# Side-chain edits in a minibinder against a NifU N-terminal domain protein

The target is a NIF system FeS cluster assembly NifU N-terminal domain-containing protein from Bacteria candidate phyla.

Target sequence: MNNTLYQEELLEHFKYPRNKKAIANPSFESNLDNPSCGDKVQIQGIITNNVITDLGFSGSGCVISQAAASMLTNHCIGKTVDEVMNLTKDDIFALVGIKLGPTRTKCALLSLQVLQEGLAQQRIKKNT

Starting binder sequence: GNAGYELMKKFMKEEGAEERYIKALKIYEELAKKYPIDSDEFENLLEKAFKKLGYTQEQFDIVYIHLVNQ

The two are predicted to dock like this:
């Protein structure tokens, strides 16, 4: 079996990231550090009528954290806040599509944590 | 366009890269005999050994992805 396709997709997202950009007047902004990888990821987004209409990420990190942020933001644009809040670790593993050890797995999950935390905080702020 | 192939090709053009990669493969094989490939011990010891050989974080990540997904 040839894993080249999945490796190439991940490395494509690292070398040519989607949505690595700033968002003007974002609905939410969230960032976290990951001491395991030394990574720092920020995600900003625009929410209109409970739909995520744009996402941007920035920061620094390893190959895995940057590629996963690109894949995740690309996957989540056009989805509802509830759909994204329901994403799980297994959904990230499916997006990444390759085997990772425990440390690189934490790198892969960082962007999901950042995004979901930002959406949760935006929801709380809106309800006050 | 093969981003993974192009990244590996660029890495292999560095002076001493082939010799370093041969050493890295031997370390990979030795660690795989002692530890499960999906364990914390394997991943952490491999990373430390590759860094000691002169791999950058990016180079380690690329080669690691390649080796564990063979």
């Amino acid at each position: 079996m040839n894993n080249t396709l999945y490796q190439e997709e991940l490395l494509e997202h690292f070398k040519y990231p989607r949505n690595k950009k700033a968002i003007a007047n974002p609905s939410f902004e969230s960032n976290l550090d990951n001491p395991s990888c030394g990574d720092k990821v920020q995600i900003q987004g625009i929410i209109t009528n409970n739909v995520i209409t744009d996402l941007g990420f920035s920061g620094s990190g390893c190959v895995i954290s940057q590629a996963a942020a690109s894949m995740l933001t690309n996957h989540c644009i056009g989805k509802t806040v509830d759909e994204v809040m329901n994403l799980t670790k297994d959904d990230i593993f499916a997006l990444v599509g390759i085997k990772l050890g425990p440390t690189r797995t934490k790198c892969a999950l960082l962007s999901l944590q950042v995004l979901q935390e930002g959406l949760a905080q935006q929801r709380i702020k809106k309800n006050t | 366009g093969n981003a993974g192939y192009e990244l590996m090709k660029k890495f292999m053009k560095e002076e001493g890269a082939e010799e370093r990669y041969i050493k890295a493969l031997k370390i990979y094989e030795e660690l795989a005999k002692k530890y499960p490939i999906d364990s914390d011990e394997f991943e952490n010891l491999l990373e430390k050994a590759f860094k000691k050989l002169g791999y950058t974080q990016e180079q380690f990540d690329i080669v690691y992805i390649h080796l564990v997904n063979q």

All structures and outcomes here are computed predictions, and none has been checked by experiment.

## Step 1: E58K

The binder's E58, in helix 4, rests against the target's F14. With lysine in its place, computed binding goes down. K58 still meets F14, but the binder's E43 no longer packs against the target's R104. The charge reversal may be unwelcome on a face that approaches this arginine. The starting design remains the running best.

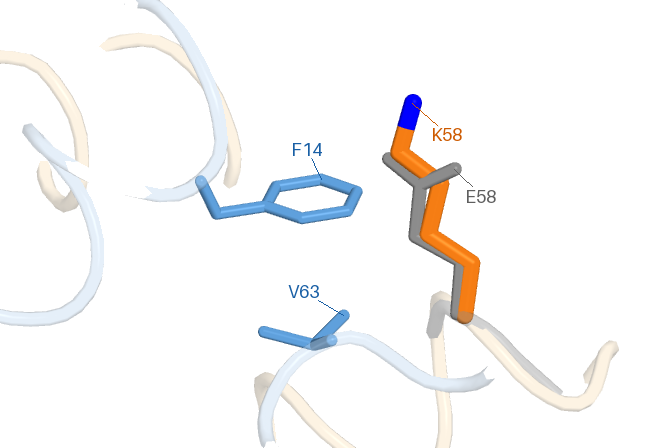
E58K beside target F14 and V63, with the old side chain in gray, the new one in orange and target residues in blue. Here and below, any dashes link polar atoms that lie close in one sampled model; the discussion ignores those that don't recur across predictions.

## Step 2: A3L/E43L

In binder helix 1, A3 makes a backbone hydrogen bond to target E8 and touches L11 and E12. In helix 3, E43 lies against target G101 and T103, hydrogen-bonds to the backbone of T103 and R104, and forms a salt bridge with R104. When both become leucine, predicted affinity falls sharply, and no reliable complex emerges. Leucine cannot reproduce the polar bonds of E43, a plausible cause, though the two edits cannot be separated.

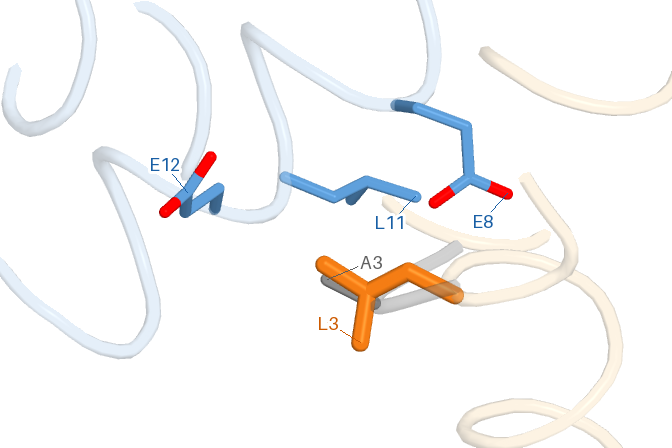
A3L with target E8, L11 and E12.

## Step 3: I65F

The binder's I65, in helix 4, nestles against target Q7, I64 and I98. Phenylalanine here is predicted to weaken binding greatly. The model finds no convincing placement for this variant. A rigid aromatic ring may simply not fit a largely hydrophobic site that accommodates a branched aliphatic chain.

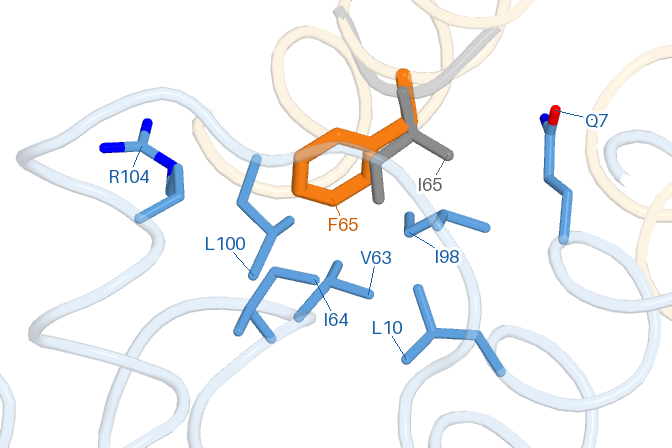
I65F among target Q7, L10, V63, I64, I98, L100 and R104.

## Step 4: G4M

G4, in binder helix 1, offers only a backbone hydrogen bond to target E8. With methionine, predicted affinity rises. M4 keeps that bond and adds packing against target Q7 and L11. The flexible side chain probably covers surface that glycine leaves bare, and methionine also favors a helix more than glycine does. G4M enters the running best.

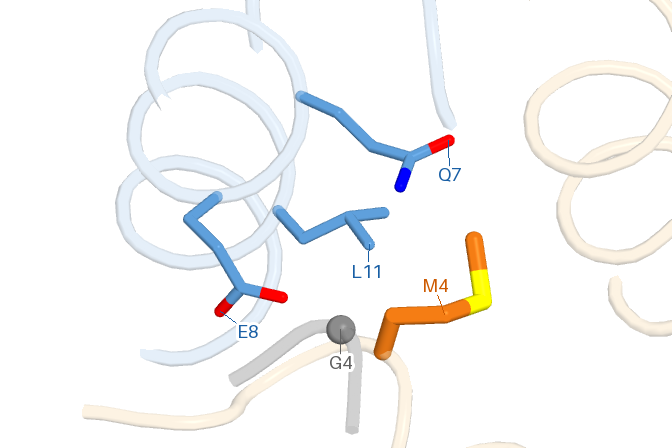
G4M with target Q7, E8 and L11.

## Step 5: A3S/M4Y

The binder's A3 and M4 both touch target L11 and make backbone hydrogen bonds to E8, while M4 also reaches Q7. After the change to serine and tyrosine, predicted binding is much weaker. S3 only grazes E8 and L11. Y4 lies against both but misses Q7, and neither backbone bond survives. The pair seems to unseat the start of helix 1, although either edit could be mainly responsible.

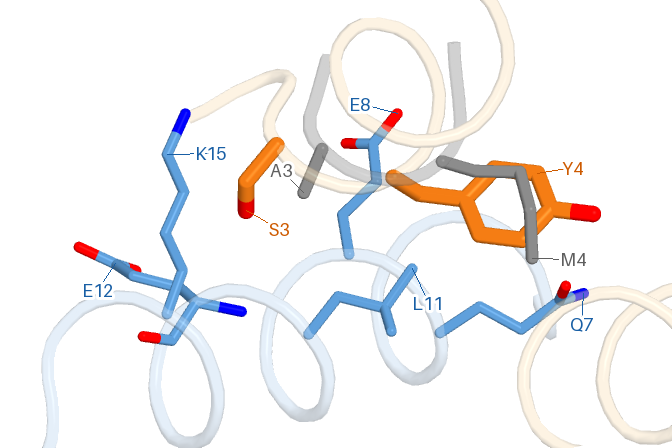
A3S/M4Y with target Q7, E8, L11, E12 and K15.

## Step 6: E6P

E6, in binder helix 1, forms a salt bridge with target K15. Computed binding goes down on replacing it with proline. P6 has no lasting contact with the target, binder A3 and M4 lose their backbone bonds to E8, and binder K10 comes near the like-charged K15. Proline lacks the amide hydrogen used in helical bonding, so local distortion may matter more than the missing salt bridge.

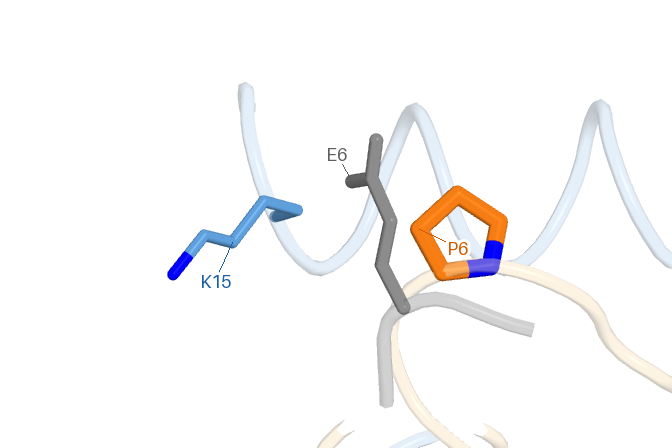
E6P near target K15.

## Step 7: A3I/E43K

The binder's A3 sits against target E8 and L11, while E43 grips the target's G101–R104 segment through packing, hydrogen bonds and a salt bridge. Substituting isoleucine and lysine is predicted to weaken binding severely, and the position of the binder becomes uncertain. Lysine would face R104 with a like charge and could not accept hydrogen bonds from the target backbone. That is a likely explanation, but A3I may contribute too.

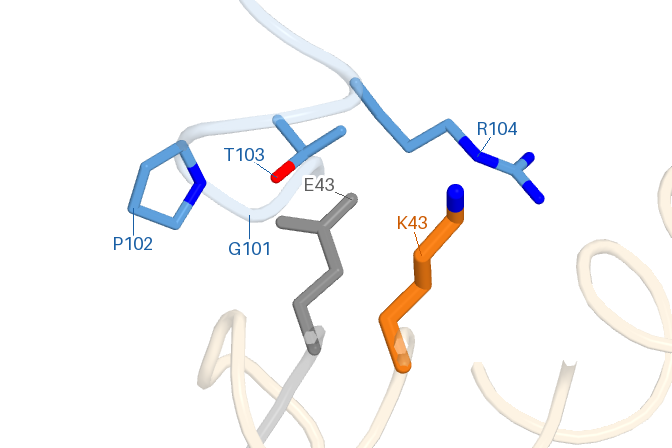
E43K with target G101, P102, T103 and R104.

## Step 8: D40E

D40, in binder helix 3, leans on target P102. When it is lengthened to glutamate, computed binding goes up. E40 touches the same proline. Elsewhere, binder E58 gains contact with target V63, and E6 gives up its salt bridge to K15. These contacts do not clearly explain the gain, though glutamate's greater preference for helices may help. D40E is carried forward.

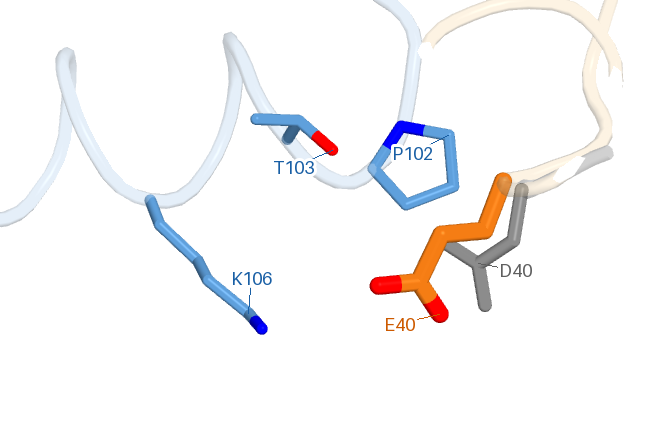
D40E with target P102, T103 and K106.

## Step 9: F11M/D38L

F11, in binder helix 1, has no persistent target contact, and D38, in a binder loop, only brushes target P102. With methionine and leucine at these positions, predicted binding is stronger. M11 also makes no lasting contact, but L38 settles against target K99 and L100, while binder E40 leaves P102. Leucine plausibly suits the hydrocarbon parts of that target loop, though an indirect effect of F11M cannot be excluded. Both edits join the running best.

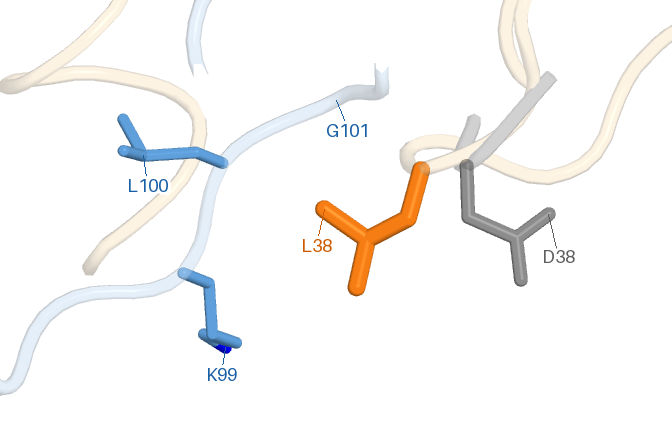
D38L with target K99, L100 and G101.

## Step 10: E47Q/I62V

The binder's E47, in helix 3, forms a salt bridge with target R104, and I62, in helix 4, makes only glancing contact with V63. Predicted affinity falls steeply with glutamine and valine. Q47 retains a neutral hydrogen bond to R104, V62 remains peripheral, and binder M4 loses contact with target Q7. Reduced attraction to the arginine could be responsible, as could poorer packing within the binder around the smaller valine.

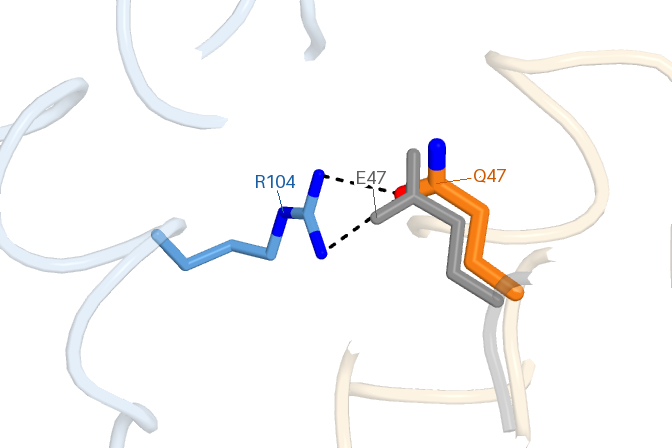
E47Q beside target R104.

## Step 11: D61M

D61, in binder helix 4, hydrogen-bonds to the backbone of target V63 and touches V63 and I64. Exchanging it for methionine makes computed binding go down by a wide margin. M61 packs against V63, I64 and R104, but the hydrogen bond disappears, as do those from binder E43 to the target backbone. Extra nonpolar contact apparently cannot replace a short, well-placed hydrogen-bond acceptor.

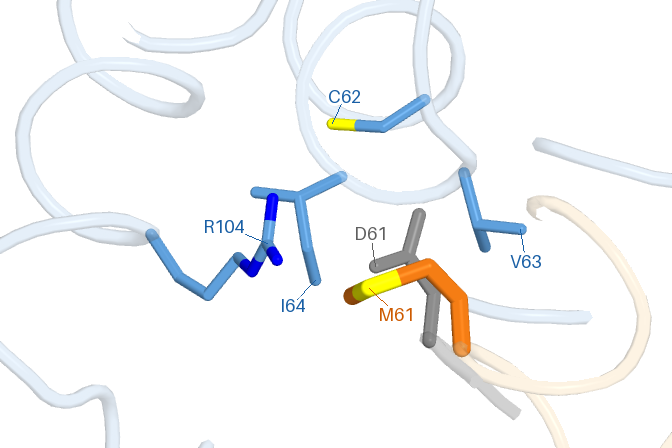
D61M with target C62, V63, I64 and R104.

## Step 12: S39A

S39, in the binder loop before helix 3, just skims target P102. Alanine is predicted to weaken binding drastically, leaving no dependable model of the complex. So faint a contact does not account for the loss. Serines just ahead of a helix often cap it with their hydroxyl group, so S39 may help hold the helix that carries E43.

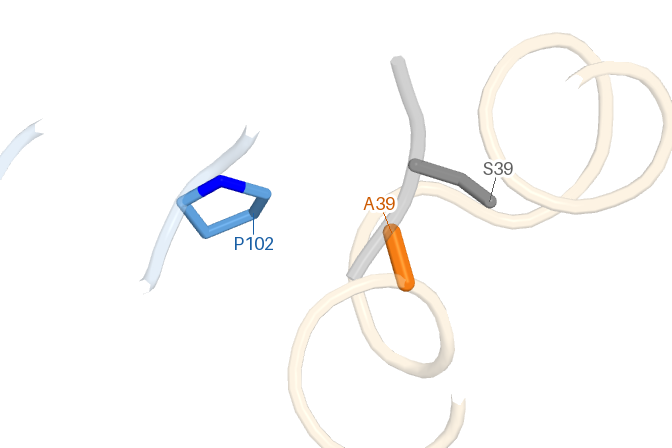
S39A near target P102.

## Step 13: N69E

Near the end of binder helix 4, N69 rests on target K99 and hydrogen-bonds to its backbone. With glutamate, predicted binding is far weaker. E69 lies against Q7 and I98 instead, and binder V68 also loses contact with K99. An acid might seem a natural partner for lysine, but the original bond is to the backbone. Asparagine's shorter reach and ability to donate a hydrogen bond probably fit it better.

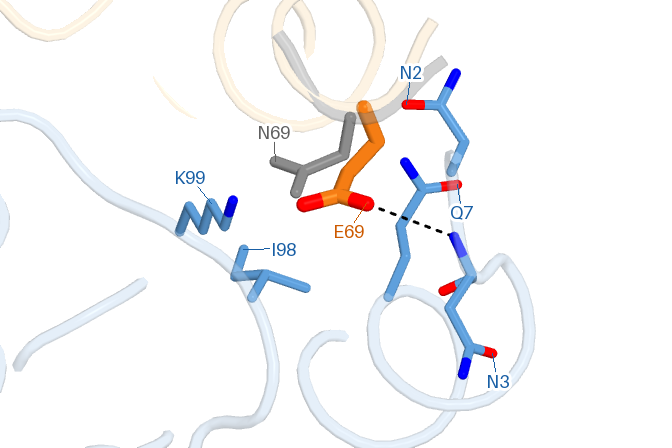
N69E with target N2, N3, Q7, I98 and K99.

## Step 14: A3H/F60D

The binder's A3 touches target L11 and makes a backbone bond to E8, while F60, in helix 4, hardly reaches R104. Predicted affinity rises with histidine and aspartate. H3 keeps the backbone bond, spreads across target E8, L11, E12, K15 and Y16, and hydrogen-bonds to E12. D60 forms a salt bridge with R104 as binder E47 loses its own, and binder Y64 gains contact with L100.

Histidine's polar ring appears well matched to a patch that mixes charged and hydrophobic groups, and aspartate complements arginine, but their separate contributions are unknown. Both edits pass into the running best.

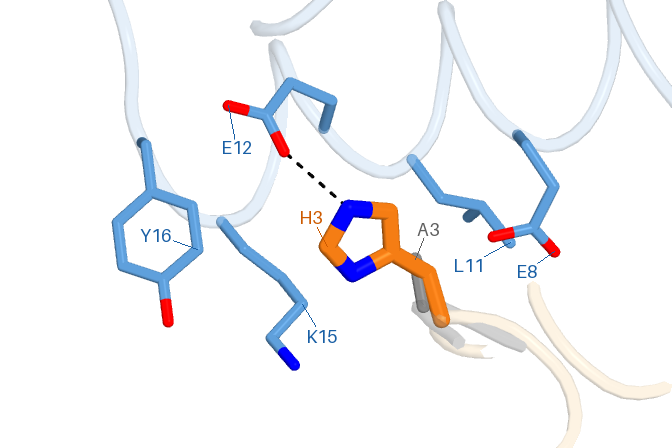
A3H with target E8, L11, E12, K15 and Y16.

## Step 15: L7M

L7, in binder helix 1, lies against target L11 and K15. Methionine leaves computed binding essentially unchanged. M7 touches the same residues, which suggests that either medium-sized nonpolar chain can cover this surface. The running best keeps leucine.

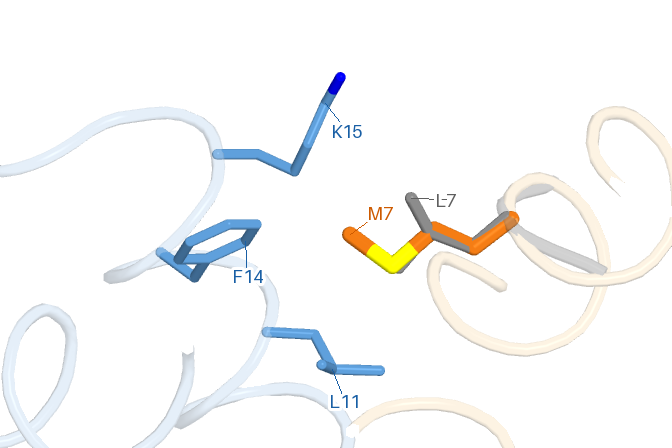
L7M with target L11, F14 and K15.

## Step 16: Y64E

The binder's Y64, in helix 4, packs against target L100 and R104 and hydrogen-bonds to the backbone of G101. On changing it to glutamate, predicted affinity falls a long way, and no trustworthy binding arrangement is found. Tyrosine supplies a broad ring and a hydroxyl at its tip. Attraction to R104 probably cannot make up for losing that combination.

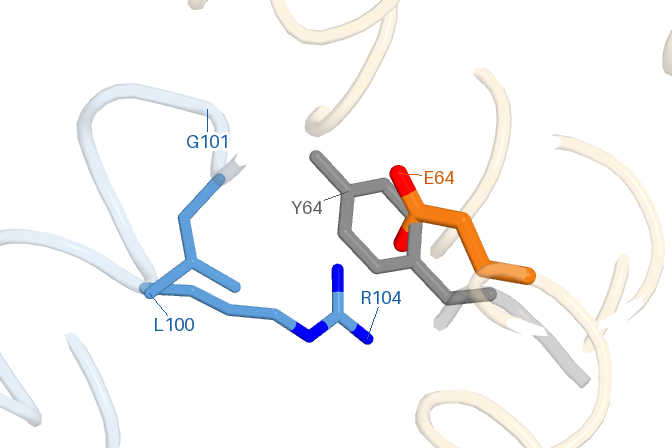
Y64E laid onto the earlier design's pose, with target L100, G101 and R104.

## Step 17: N2E

N2, at the start of binder helix 1, lightly touches target E8. Glutamate here is predicted to weaken binding. E2 gains a backbone hydrogen bond to E8, but neighboring H3 loses its packing on target E8 and L11 and its hydrogen bond to E12. A negative charge beside these target glutamates may push the helix tip out of position.

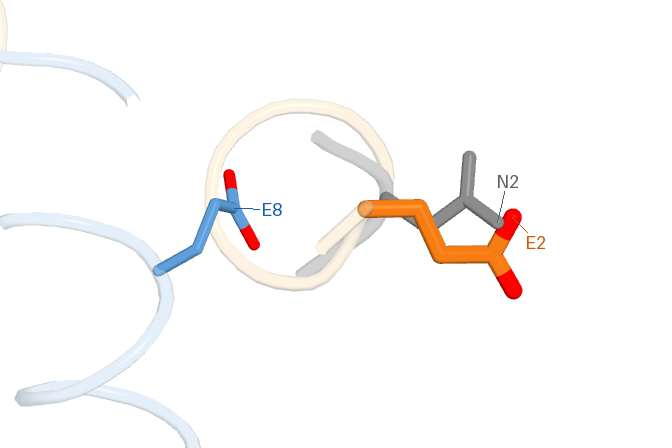
N2E beside target E8.

## Step 18: L38A/E43S

The binder's L38 covers target K99 and L100, and E43 bonds to the backbone of T103 and R104 while pairing with the arginine's charge. When they are shortened to alanine and serine, computed binding goes down markedly. A38 only brushes P102, and S43 scarcely reaches G101, P102 and T103. Binder Y64 and N69 also lose packing on L100 and K99, respectively. Both new side chains seem too short for their sites, though the loss cannot be divided between them.

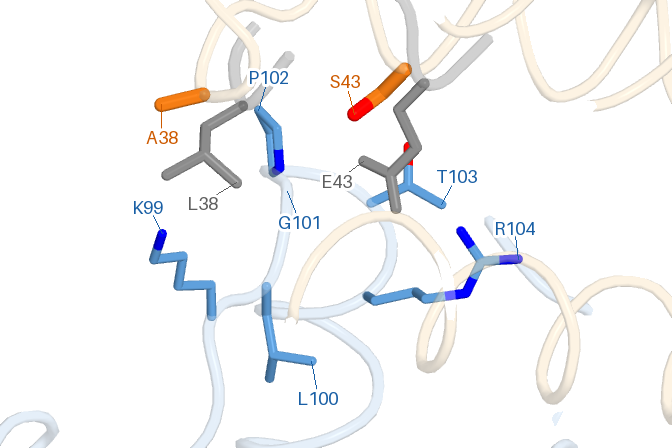
L38A/E43S with target K99, L100, G101, P102, T103 and R104.

## Step 19: D60N

The binder's D60 forms a salt bridge with target R104. With asparagine, predicted affinity stays about level. N60 hydrogen-bonds to the same arginine, so a small polar partner seems sufficient here, and the gain in step 14 probably does not depend on this charge. Aspartate is retained.

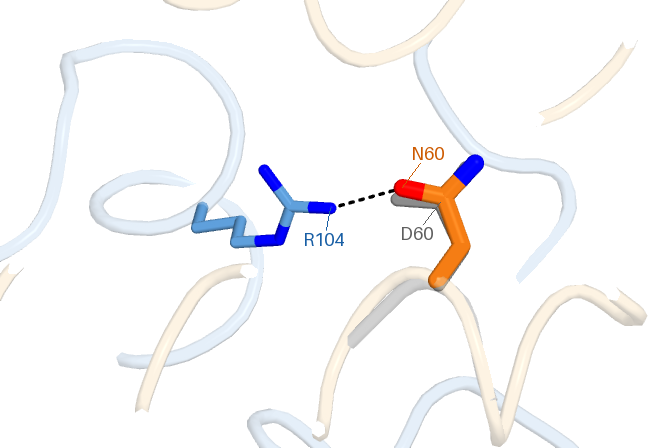
D60N beside target R104.

## The final design

The best design overall is the one from step 14, carrying A3H/G4M/F11M/D38L/D40E/F60D. Its predicted binding is much stronger than that of the starting design, and its interface is modelled with confidence.

Final binder sequence: GNHMYELMKKMMKEEGAEERYIKALKIYEELAKKYPILSEEFENLLEKAFKKLGYTQEQDDIVYIHLVNQ

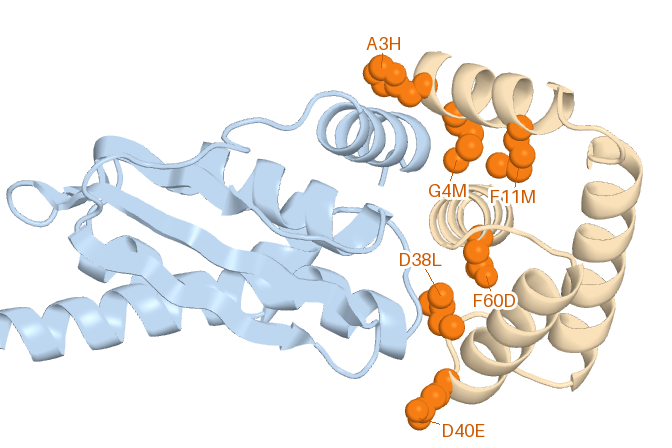
The whole final complex, with the target in pale blue, the binder in pale orange and the side chains that differ from the start as orange spheres.

## What the target wants from a binder

Along the target's Q7–Y16 stretch, the predictions favor broad coverage by binder helix 1: methionine at position 4, leucine or methionine at 7, and histidine at 3, which arrived alongside another edit. They disfavor proline at 6 and glutamate at 2.

Around the target's K99–R104 segment, they favor packing combined with hydrogen bonds to the backbone. Binder Y64 and N69 supply both, and L38 adds nonpolar cover. E43 bonds to the backbone and pairs with R104, and every variant lacking it has far weaker predicted binding, although each carries a second edit. Position 60 accepts aspartate or asparagine. Behind these contacts, serine is preferred at 39 and glutamate at 40.

Against target V63, I64 and I98, the predictions favor a short hydrogen-bond acceptor at binder position 61 and isoleucine rather than an aromatic ring at 65. They argue against lysine at 58, the E47Q/I62V pair, and above all against giving up a side chain that bonds to the target backbone for added grease or a seemingly complementary charge.